Engineer: The surface this antibody Fv covers is a stretch of strands and adjoining loops on a DUF1292 domain-containing protein from Clostridium.

Target: MTVNSVMAFRDEQGNRIEYKILDEIIVNKTGYLIMSPVNNAEAYEFYKLKFDKHMDEELLSVDDNKEIEMVKNASHLKF

Starting design: VH: EVQLQESGPGLVKPGGSLSLSCAASGFTVSSRLMSWVRQTPERGLEWVAYISKYGSTYYAPSTVKGRFTVSRDNAKNTLYLQMNSLTSEDTAVYYCAAAGSETSILLDYWGQGTLVTVSS VL: DIQMTQSPASLSASVGDRVTITCRASENDDYYFAWYQQKPGKSPKLLVYNDDGRAEGVPSRFSGSGSGTDFSLTISSLQPEDFATYYCQHLSIYPWTFGSGTKLEIK

Here is the predicted structure of the unmutated complex.
């Protein structure tokens, strides 16, 4: 499975930031994204996909080190 | 207005290949989850595959068995399903479907379906 | 794979009846579900999802509910246009599974 897209997001101040989607994976029925800002390709950011009761997607930062290691181990990327 | 239109019907011999297309209008194929779902009278609706808005592809684990590939062409605003090593069990009406919004995984929009027949 | 057991496979009812169709998932997880209607010769149409979600334009007589592994679709007062086949779907991020369908005939 291969991701190859750049997507735009808005930060807390409303600034447009482009991210390269490096990987998308599913672990224990939870979806995860690994992505980096286009202007800082060495920064890896980890997000998980959550759905509300209306089935709308929300991206939440993954900050827990154990969860990050789980995602890294499942990823197609090499760390 | 969102519309999805699958390619016309196909007849293929066992072991053959067929590519389906689904032309989309009213939204950009790269902005939404899109899916292929097939149907027979005997098995009803059966999920085949989806491509996420992030570009990742997911396949029904026991149905597809590595024989199918989903792709999209953003310039043509079209979703594709490449089907290889076809058997009579793949005979079905194939639907293209799309999420209702950029953040949804609910299949609100469906094409009219196209019949694929695998027969000698 | 999650198995979805849908029942009944078919039923007949009169206009005005309250009708309930059920599905049972083989696993209890953080579940999401949807129900679809399909009339002969037409594509499936999303009806309801989860406990209180309803697709645009769907009449309020259609409602869904779920508890544990059991999900149901209820039509509170059956109308002649509700003649159709109904499918449940277990929705997770992966994989997706449809039920086998329930054919509803109106007398």
């Amino acid at each position: 499975m291969t991701v190859n897209s750049v997507m735009a997001f808005r930060d807390e101040q409303g600034n447009r930031i482009e991210y390269k989607i490096l990987d998308e994976i599913i672990v224990n029925k939870t979806g995860y994204l690994i992505m980096s800002p286009v202007n800082n390709a060495e920064a890896y950011e980890f997000y998980k996909l959550k759905f509300d009761k209306h089935m709308d997607e929300e991206l939440l930062s993954v900050d827990d080190n154990k969860e990050i290691e789980m995602v890294k181990n499942a990823s197609h990327l090499k760390f | 207005e969102v519309q999805l239109q699958e390619s016309g019907p196909g007849l293929v011999k066992p072991g053959g290949s067929l590519s389906l297309s689904c032309a989309a209008s009213g939204f950009t194929v790269s902005s939404r989850l899109m899916s292929w779902v097939r149907q027979t009278p005997e098995r009803g609706l059966e999920w085949v595959a989806y491509i996420s808005k992030y570009g990742s592809t997911y396949y029904a684990p026991s149905t597809v068995k590595g024989r199918f590939t989903v792709s999209r062409d953003n310039a043509k605003n079209t979703l594709y399903l490449q089907m290889n090593s076809l058997t009579s069990e793949d005979t079905a009406v194939y639907y293209c479907a799309a999420a209702g919004s950029e953040t949804s995984i609910l299949l609100d929009y469906w094409g009219q379906g196209t019949l694929v027949t695998v027969s000698s | 794979d999650i198995q979805m057991t849908q029942s009944p496979a078919s039923l007949s009812a009169s206009v005005g009846d309250r009708v309930t169709i059920t599905c049972r998932a083989s696993e209890n997880d953080d579940y999401y579900f949807a129900w679809y209607q399909q009339k002969p010769g037409k594509s499936p149409k999303l009806l309801v999802y989860n406990d209180d979600g309803r697709a645009e334009g769907v009449p309020s007589r259609f409602s869904g509910s779920g508890s544990g592994t059991d999900f149901s679709l209820t039509i509170s007062s059956l109308q002649p246009e509700d003649f159709a086949t109904y499918y449940c779907q277990h929705l997770s991020i992966y994989p997706w599974t449809f039920g086998s369908g329930t054919k509803l005939e109106i007398k």

Analyst: That surface mixes hydrophobic side chains, including Ile26, Phe51 and Met55, with charged ones such as Glu24, Glu57 and Lys29. Numbering is sequential along each chain, and binder residues are marked VH or VL; all others are the target's. Every structure and outcome here is a model's prediction, untested by experiment.

Engineer: Start with VH L33R in CDR-H1, where leucine has no steady target contact. Is that bad news for binding?

Analyst: No, good news: predicted binding rises, and this becomes the template, our best design so far. Arginine lies against Phe51 and forms a salt bridge with Glu57. Its long stem and charged tip probably suit an aromatic ring beside an acid. VH Ile105 also gains a backbone hydrogen bond with Met55.

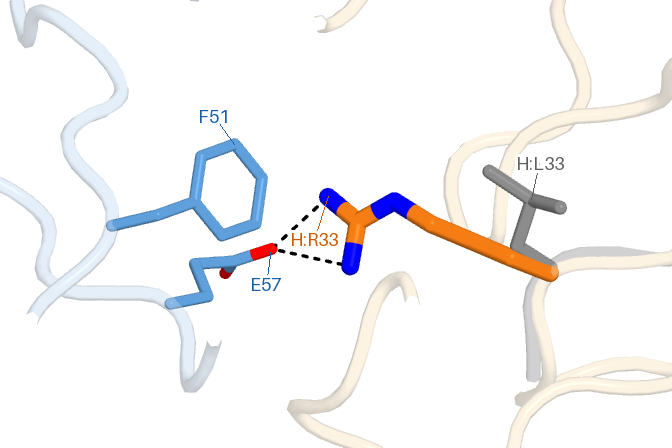
VH L33R near Phe51 and Glu57, with the old side chain gray, the new one orange and target residues blue. Each close-up shows one of several predicted models, with close polar atoms joined by dashes; a bond that most other predictions lack is treated as absent in the text.

Engineer: Take VH Y54R, VH L106Y and VL Y32V together. VH Tyr54 in CDR-H2 touches Met7, Ile21, Glu24 and Leu33 and hydrogen-bonds to Glu57. VH Leu106 touches Met55, while VL Tyr32 contacts Met55 and Phe51, hydrogen-bonding to the latter's backbone. Is this likely to be harmful?

Analyst: Yes, predicted binding is far worse, with no reliable placement on the target. Removing both well-connected tyrosines is a plausible cause, but no single swap can be blamed.

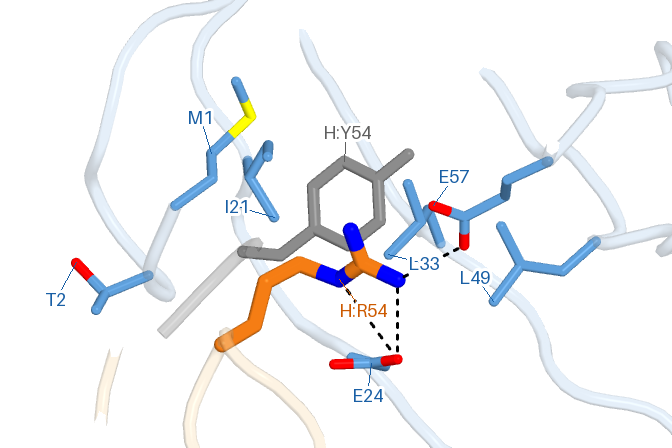
VH Y54R with target residues including Ile21, Glu24, Leu33 and Glu57.

Engineer: VH Tyr58 in CDR-H2 rests against Ile26. Does Y58H represent an improvement?

Analyst: No; predicted binding is neither better nor worse, so the template stands. Histidine keeps the Ile26 contact, suggesting a smaller ring suffices.

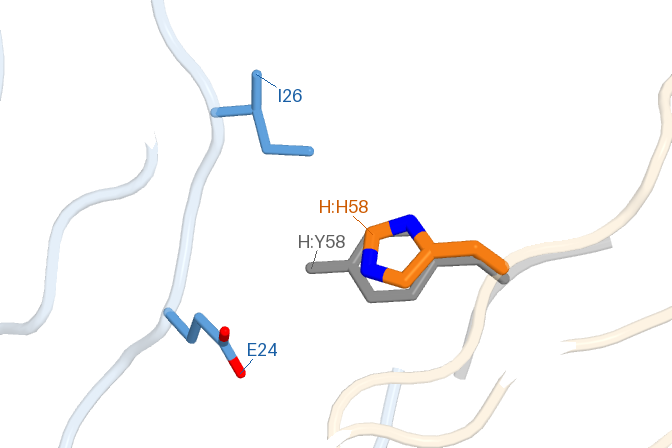
VH Y58H with Glu24 and Ile26.

Engineer: Assume VH K53R and VL L91I are introduced. The CDR-H2 lysine forms a salt bridge with Glu57, and the CDR-L3 leucine touches Met55. Is binding predicted to drop?

Analyst: No, it's predicted to rise, and both swaps join the template. Arginine keeps the salt bridge, while isoleucine only grazes Met55. Arginine's broader tip might suit Glu57, but the contacts don't explain the gain or show which swap supplies it.

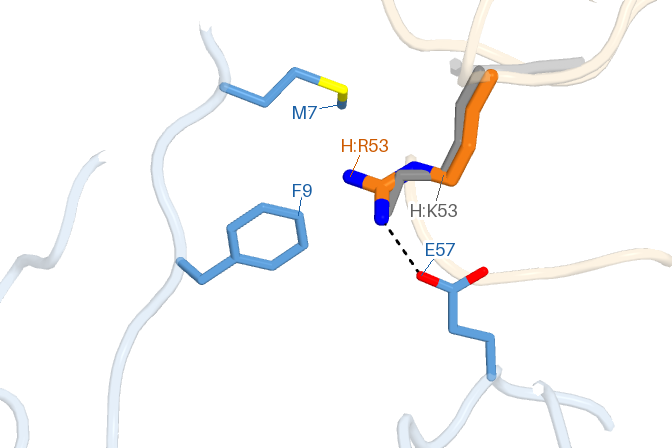
VH K53R with Met7, Phe9 and Glu57.

Engineer: In CDR-L3, consider VL I93V, P95S and W96F. The isoleucine touches Ile26, Gly31 and Phe51; the other two have no lasting target contact. Bad news?

Analyst: No, predicted binding improves, and all three enter the template. Valine sits against Leu49 and Phe51, while the serine and phenylalanine make no steady contact. VH Arg53 now reaches Met7, VL Tyr94 reaches Lys29, and VL Asp30 pairs with Lys50, though VH Tyr54 loses Leu49. The loop may settle differently, but the credit belongs to the group.

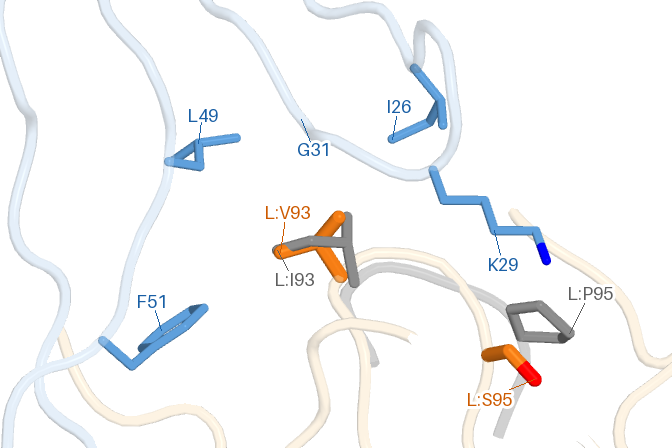
VL I93V and P95S with Ile26, Lys29, Gly31, Leu49 and Phe51.

Engineer: VL Tyr31 in CDR-L1 has no persistent contact with the target. Is Y31D likely to hurt?

Analyst: No, it's predicted to be neutral, and it isn't kept. Aspartate finds no partner either, which probably explains why such different side chains fare alike.

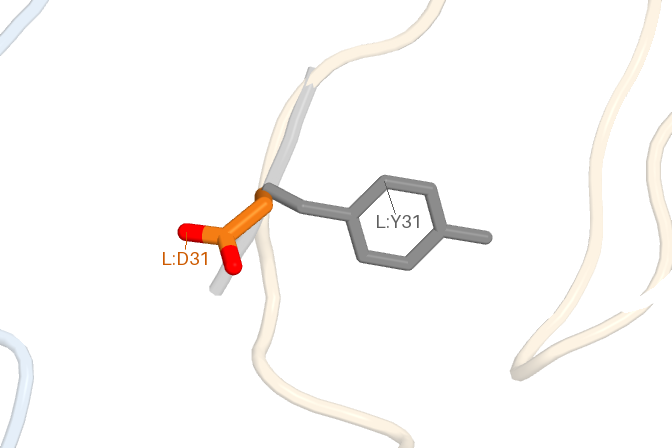
VL Y31D, with no target residue close enough to draw.

Engineer: What about VH R53K, VH S104N and VL N50M? The arginine contacts Met7 and Glu57. The CDR-H3 serine skims Met55 and Asp56, and the CDR-L2 asparagine skims Lys53 and Met55. An improvement?

Analyst: No, predicted binding is about the same, so the template stays. Lysine keeps the Glu57 salt bridge but loses Met7. The new asparagine hydrogen-bonds to Asp56 and the backbone of His54 and Met55, and the methionine lies against Met55. Gains and losses may cancel, or the added contacts may be worth little.

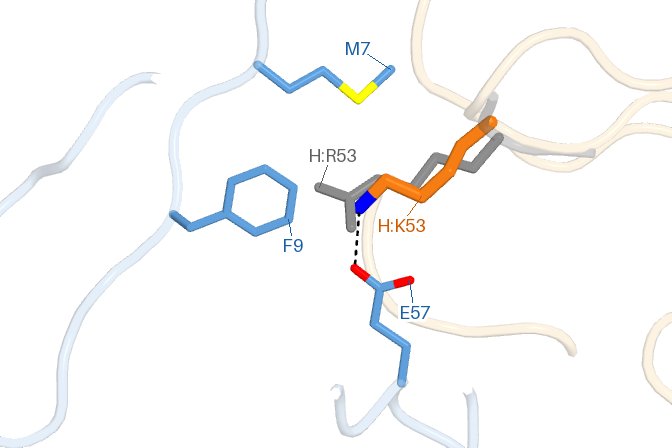
VH R53K with Met7, Phe9 and Glu57.

Engineer: Suppose we introduce VH Y54I and S56G. The tyrosine spans Met7, Ile21, Glu24, Leu33 and Glu57, and the serine hydrogen-bonds to Glu24. Is a drop predicted?

Analyst: Yes, binding is predicted to drop, and neither is kept. Isoleucine retains Met7, Ile21 and Glu24 but loses Leu33 and the Glu57 hydrogen bond. Glycine hardly meets Glu24, although VH Tyr58 picks up a hydrogen bond there. Both swaps remove a hydroxyl that served an acid, so either could contribute.

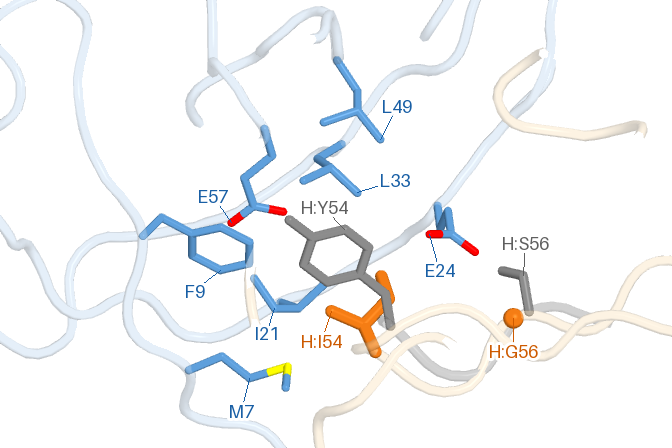
VH Y54I and S56G with target residues including Met7, Ile21, Glu24, Leu33 and Glu57.

Engineer: Now VH T103K, VH L106F and VL E27D. The CDR-H3 threonine hydrogen-bonds to Asp56 and pairs backbones with Glu57, the leucine touches Met55, and the CDR-L1 glutamate forms a salt bridge with Lys29. Is that bad news?

Analyst: Yes, predicted binding suffers, and the template holds. Phenylalanine and aspartate keep their predecessors' contacts. Lysine keeps the backbone pairing but lies against Asp56 without the hydrogen bond. Elsewhere some contacts appear, but VH Ile105 loses its backbone bond with Met55. Bulkier residues may unsettle CDR-H3, though no swap is isolated.

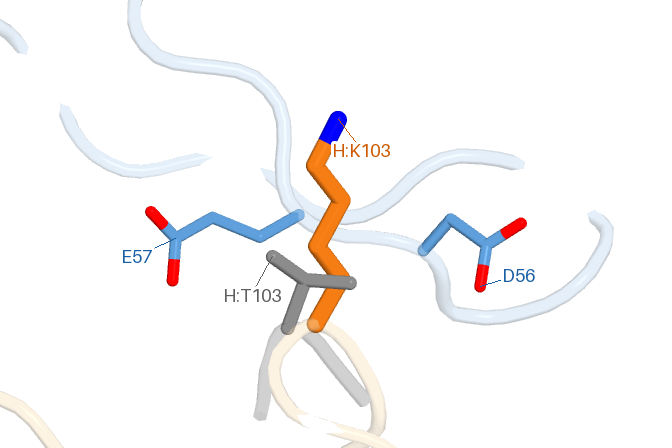
VH T103K with Asp56 and Glu57.

Engineer: VH Ser52 in CDR-H2 hydrogen-bonds to Glu24. Is S52E likely to be harmful?

Analyst: Yes, predicted binding falls, so serine stays. The swap replaces a hydrogen-bond donor with a negative charge beside Glu24, and repulsion is the likely cost. VL also loses contacts with Lys29, Lys50 and Phe51, suggesting the disturbance spreads.

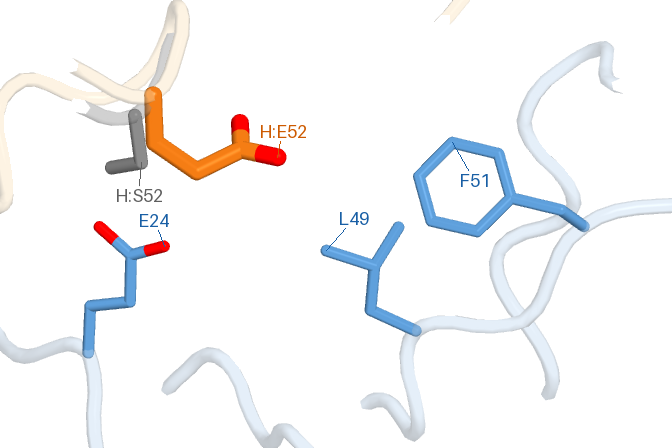
VH S52E with Glu24, Leu49 and Phe51.

Engineer: VH Arg33 engages Phe51 and Glu57, while VH Ser101 in CDR-H3 just brushes Asp56. Does R33K with S101K improve binding?

Analyst: No, it's a predicted regression, and both are set aside. VH Lys33 keeps arginine's partners, and VH Lys101 adds a salt bridge with Asp56. Other contacts shift both ways, with VH Arg53 losing Met7, VL Asp30 losing Lys50 and VL Val93 losing Phe51. The overall fit may suffer, and an extra charge pair doesn't guarantee a gain.

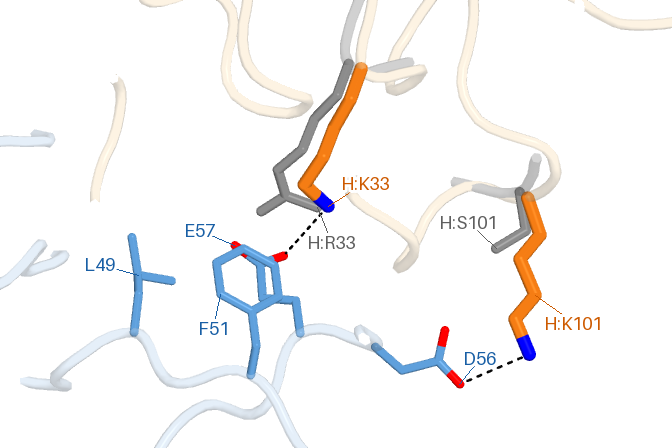
VH R33K and S101K with Leu49, Phe51, Asp56 and Glu57.

Engineer: Assume VL D30M replaces the CDR-L1 aspartate that pairs with Lys50. Is binding predicted to drop?

Analyst: No, it's predicted to stay level, leaving the template unchanged. Methionine rests against Lys50 instead. Either that contact compensates, or the salt bridge contributes little, as is common for charges exposed to water.

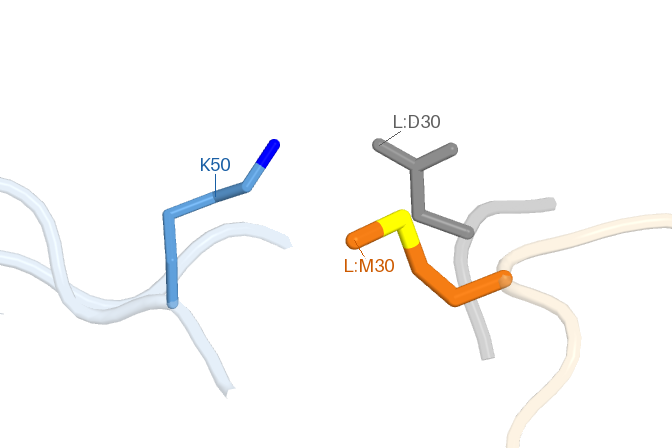
VL D30M with Lys50.

Engineer: Consider VH R53P with Y54K. The arginine touches Met7 and pairs with Glu57; the tyrosine covers the patch around Ile21 and Leu33 and hydrogen-bonds to Glu57. Bad news?

Analyst: Yes, predicted binding suffers badly, and no dependable bound arrangement emerges. Proline removes a charge and constrains the backbone, while lysine is a poor substitute for a ring on a partly hydrophobic patch. Either could be responsible, and neither is kept.

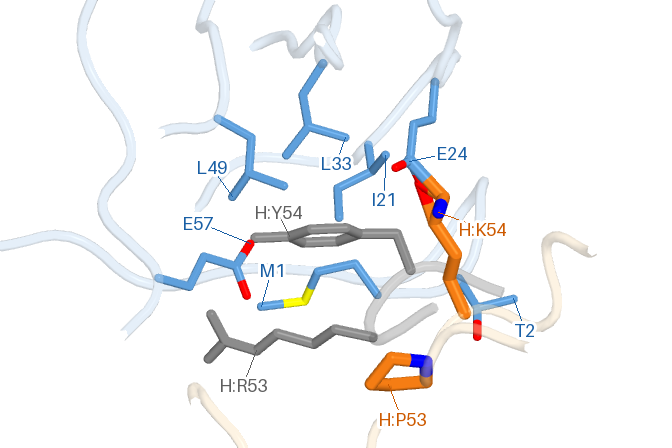
VH R53P and Y54K with target residues including Ile21, Glu24, Leu33 and Glu57.

Engineer: VH Ile105 in CDR-H3 touches Phe51 and Met55 and shares a backbone hydrogen bond with Met55. Is I105V likely to do harm?

Analyst: No, the prediction is neutral, and isoleucine stays. Valine preserves all those interactions, so a slightly smaller branched side chain seems sufficient.

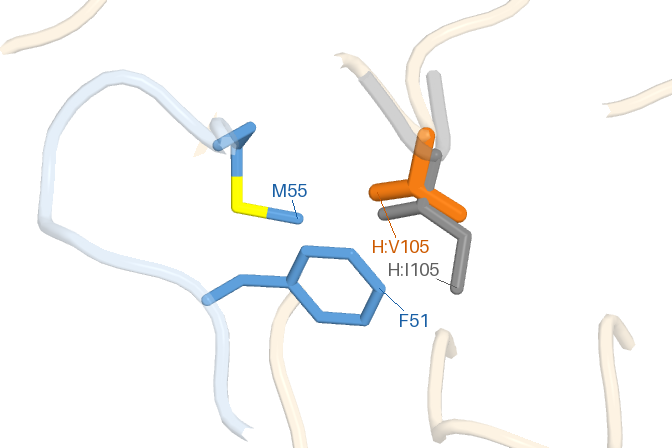
VH I105V with Phe51 and Met55.

Engineer: VL Asn50 makes only glancing contact with Lys53 and Met55. Is N50E an improvement?

Analyst: No; predicted binding is no better or worse, and the template stands. Glutamate lies against Met55 without forming a salt bridge to Lys53. As with methionine here, closer contact brings no evident benefit.

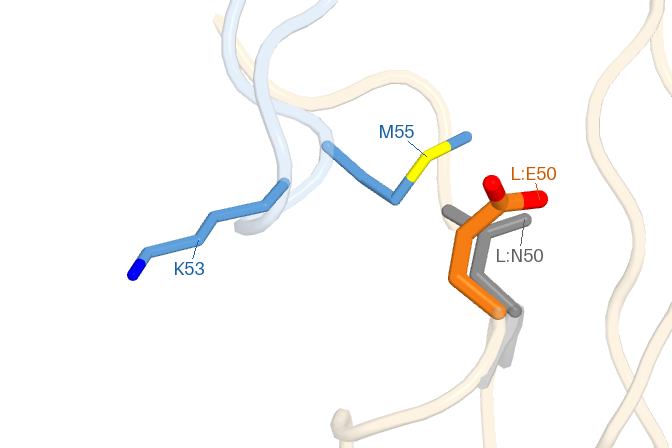
VL N50E with Lys53 and Met55.

Engineer: Suppose VH R33G, R53K and Y58S go in together. Both arginines pair with Glu57, the first also touching Phe51 and the second Met7, and the tyrosine touches Ile26. Is a drop predicted?

Analyst: Yes, a large one, with no trustworthy docked structure. Lysine at VH 53 appears in well-placed earlier designs, so suspicion falls more on stripping away the VH Arg33 side chain and the VH Tyr58 ring, though this trial can't separate them.

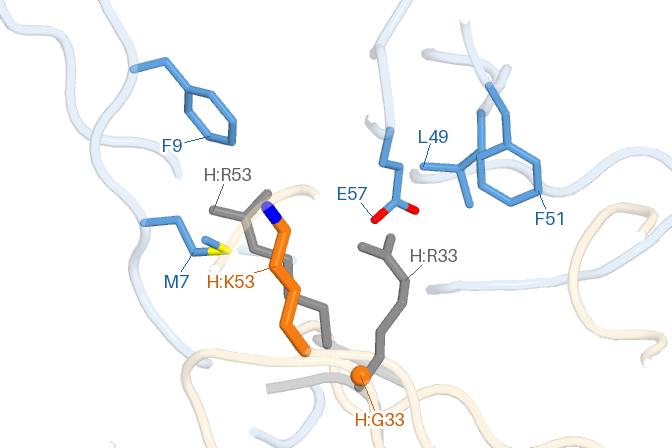
VH R33G and R53K with Met7, Phe9, Leu49, Phe51 and Glu57.

Engineer: Which design comes out best overall?

Analyst: The template carrying VH L33R and K53R with VL L91I, I93V, P95S and W96F. Its predicted binding is far better than the starting design's, and its interface is modelled with confidence.

Final design: VH: EVQLQESGPGLVKPGGSLSLSCAASGFTVSSRRMSWVRQTPERGLEWVAYISRYGSTYYAPSTVKGRFTVSRDNAKNTLYLQMNSLTSEDTAVYYCAAAGSETSILLDYWGQGTLVTVSS VL: DIQMTQSPASLSASVGDRVTITCRASENDDYYFAWYQQKPGKSPKLLVYNDDGRAEGVPSRFSGSGSGTDFSLTISSLQPEDFATYYCQHISVYSFTFGSGTKLEIK

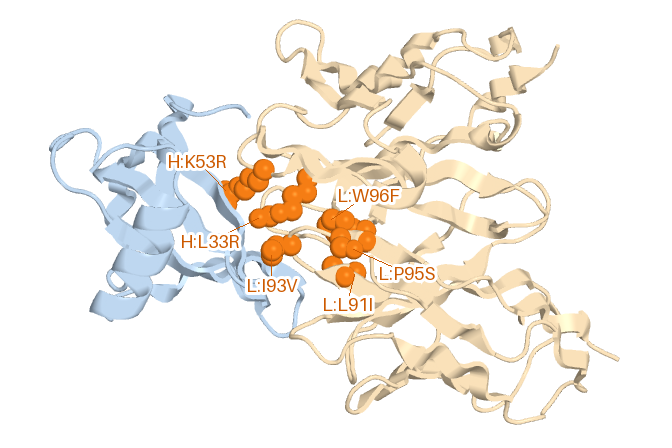
The final complex, with the target pale blue, the binder pale orange and side chains that differ from the start as orange spheres.

Engineer: So what does this target want from a binder?

Analyst: The predictions favor positive charge around Glu57, with arginine at VH 33 and 53; L33R is the only gain traced to a single swap. They favor tyrosine at VH 54, covering Met7, Ile21 and Leu33 while hydrogen-bonding to Glu57, although it is only ever replaced alongside other residues. Small hydroxyl side chains suit the acids: serine at VH 52 and 56 for Glu24, and threonine at VH 103 for Asp56.

Phe51 and Met55 take hydrophobic contact from isoleucine or valine at VH 105, supported by VH Leu106, VL Tyr32 and VL Val93. Ile26 accepts tyrosine or histidine at VH 58, and VL 30, 31 and 50 tolerate the alternatives tried. The predictions argue against placing an acid beside Glu24, removing several well-connected side chains at once, or adding lysines to CDR-H3 simply because Asp56 is near.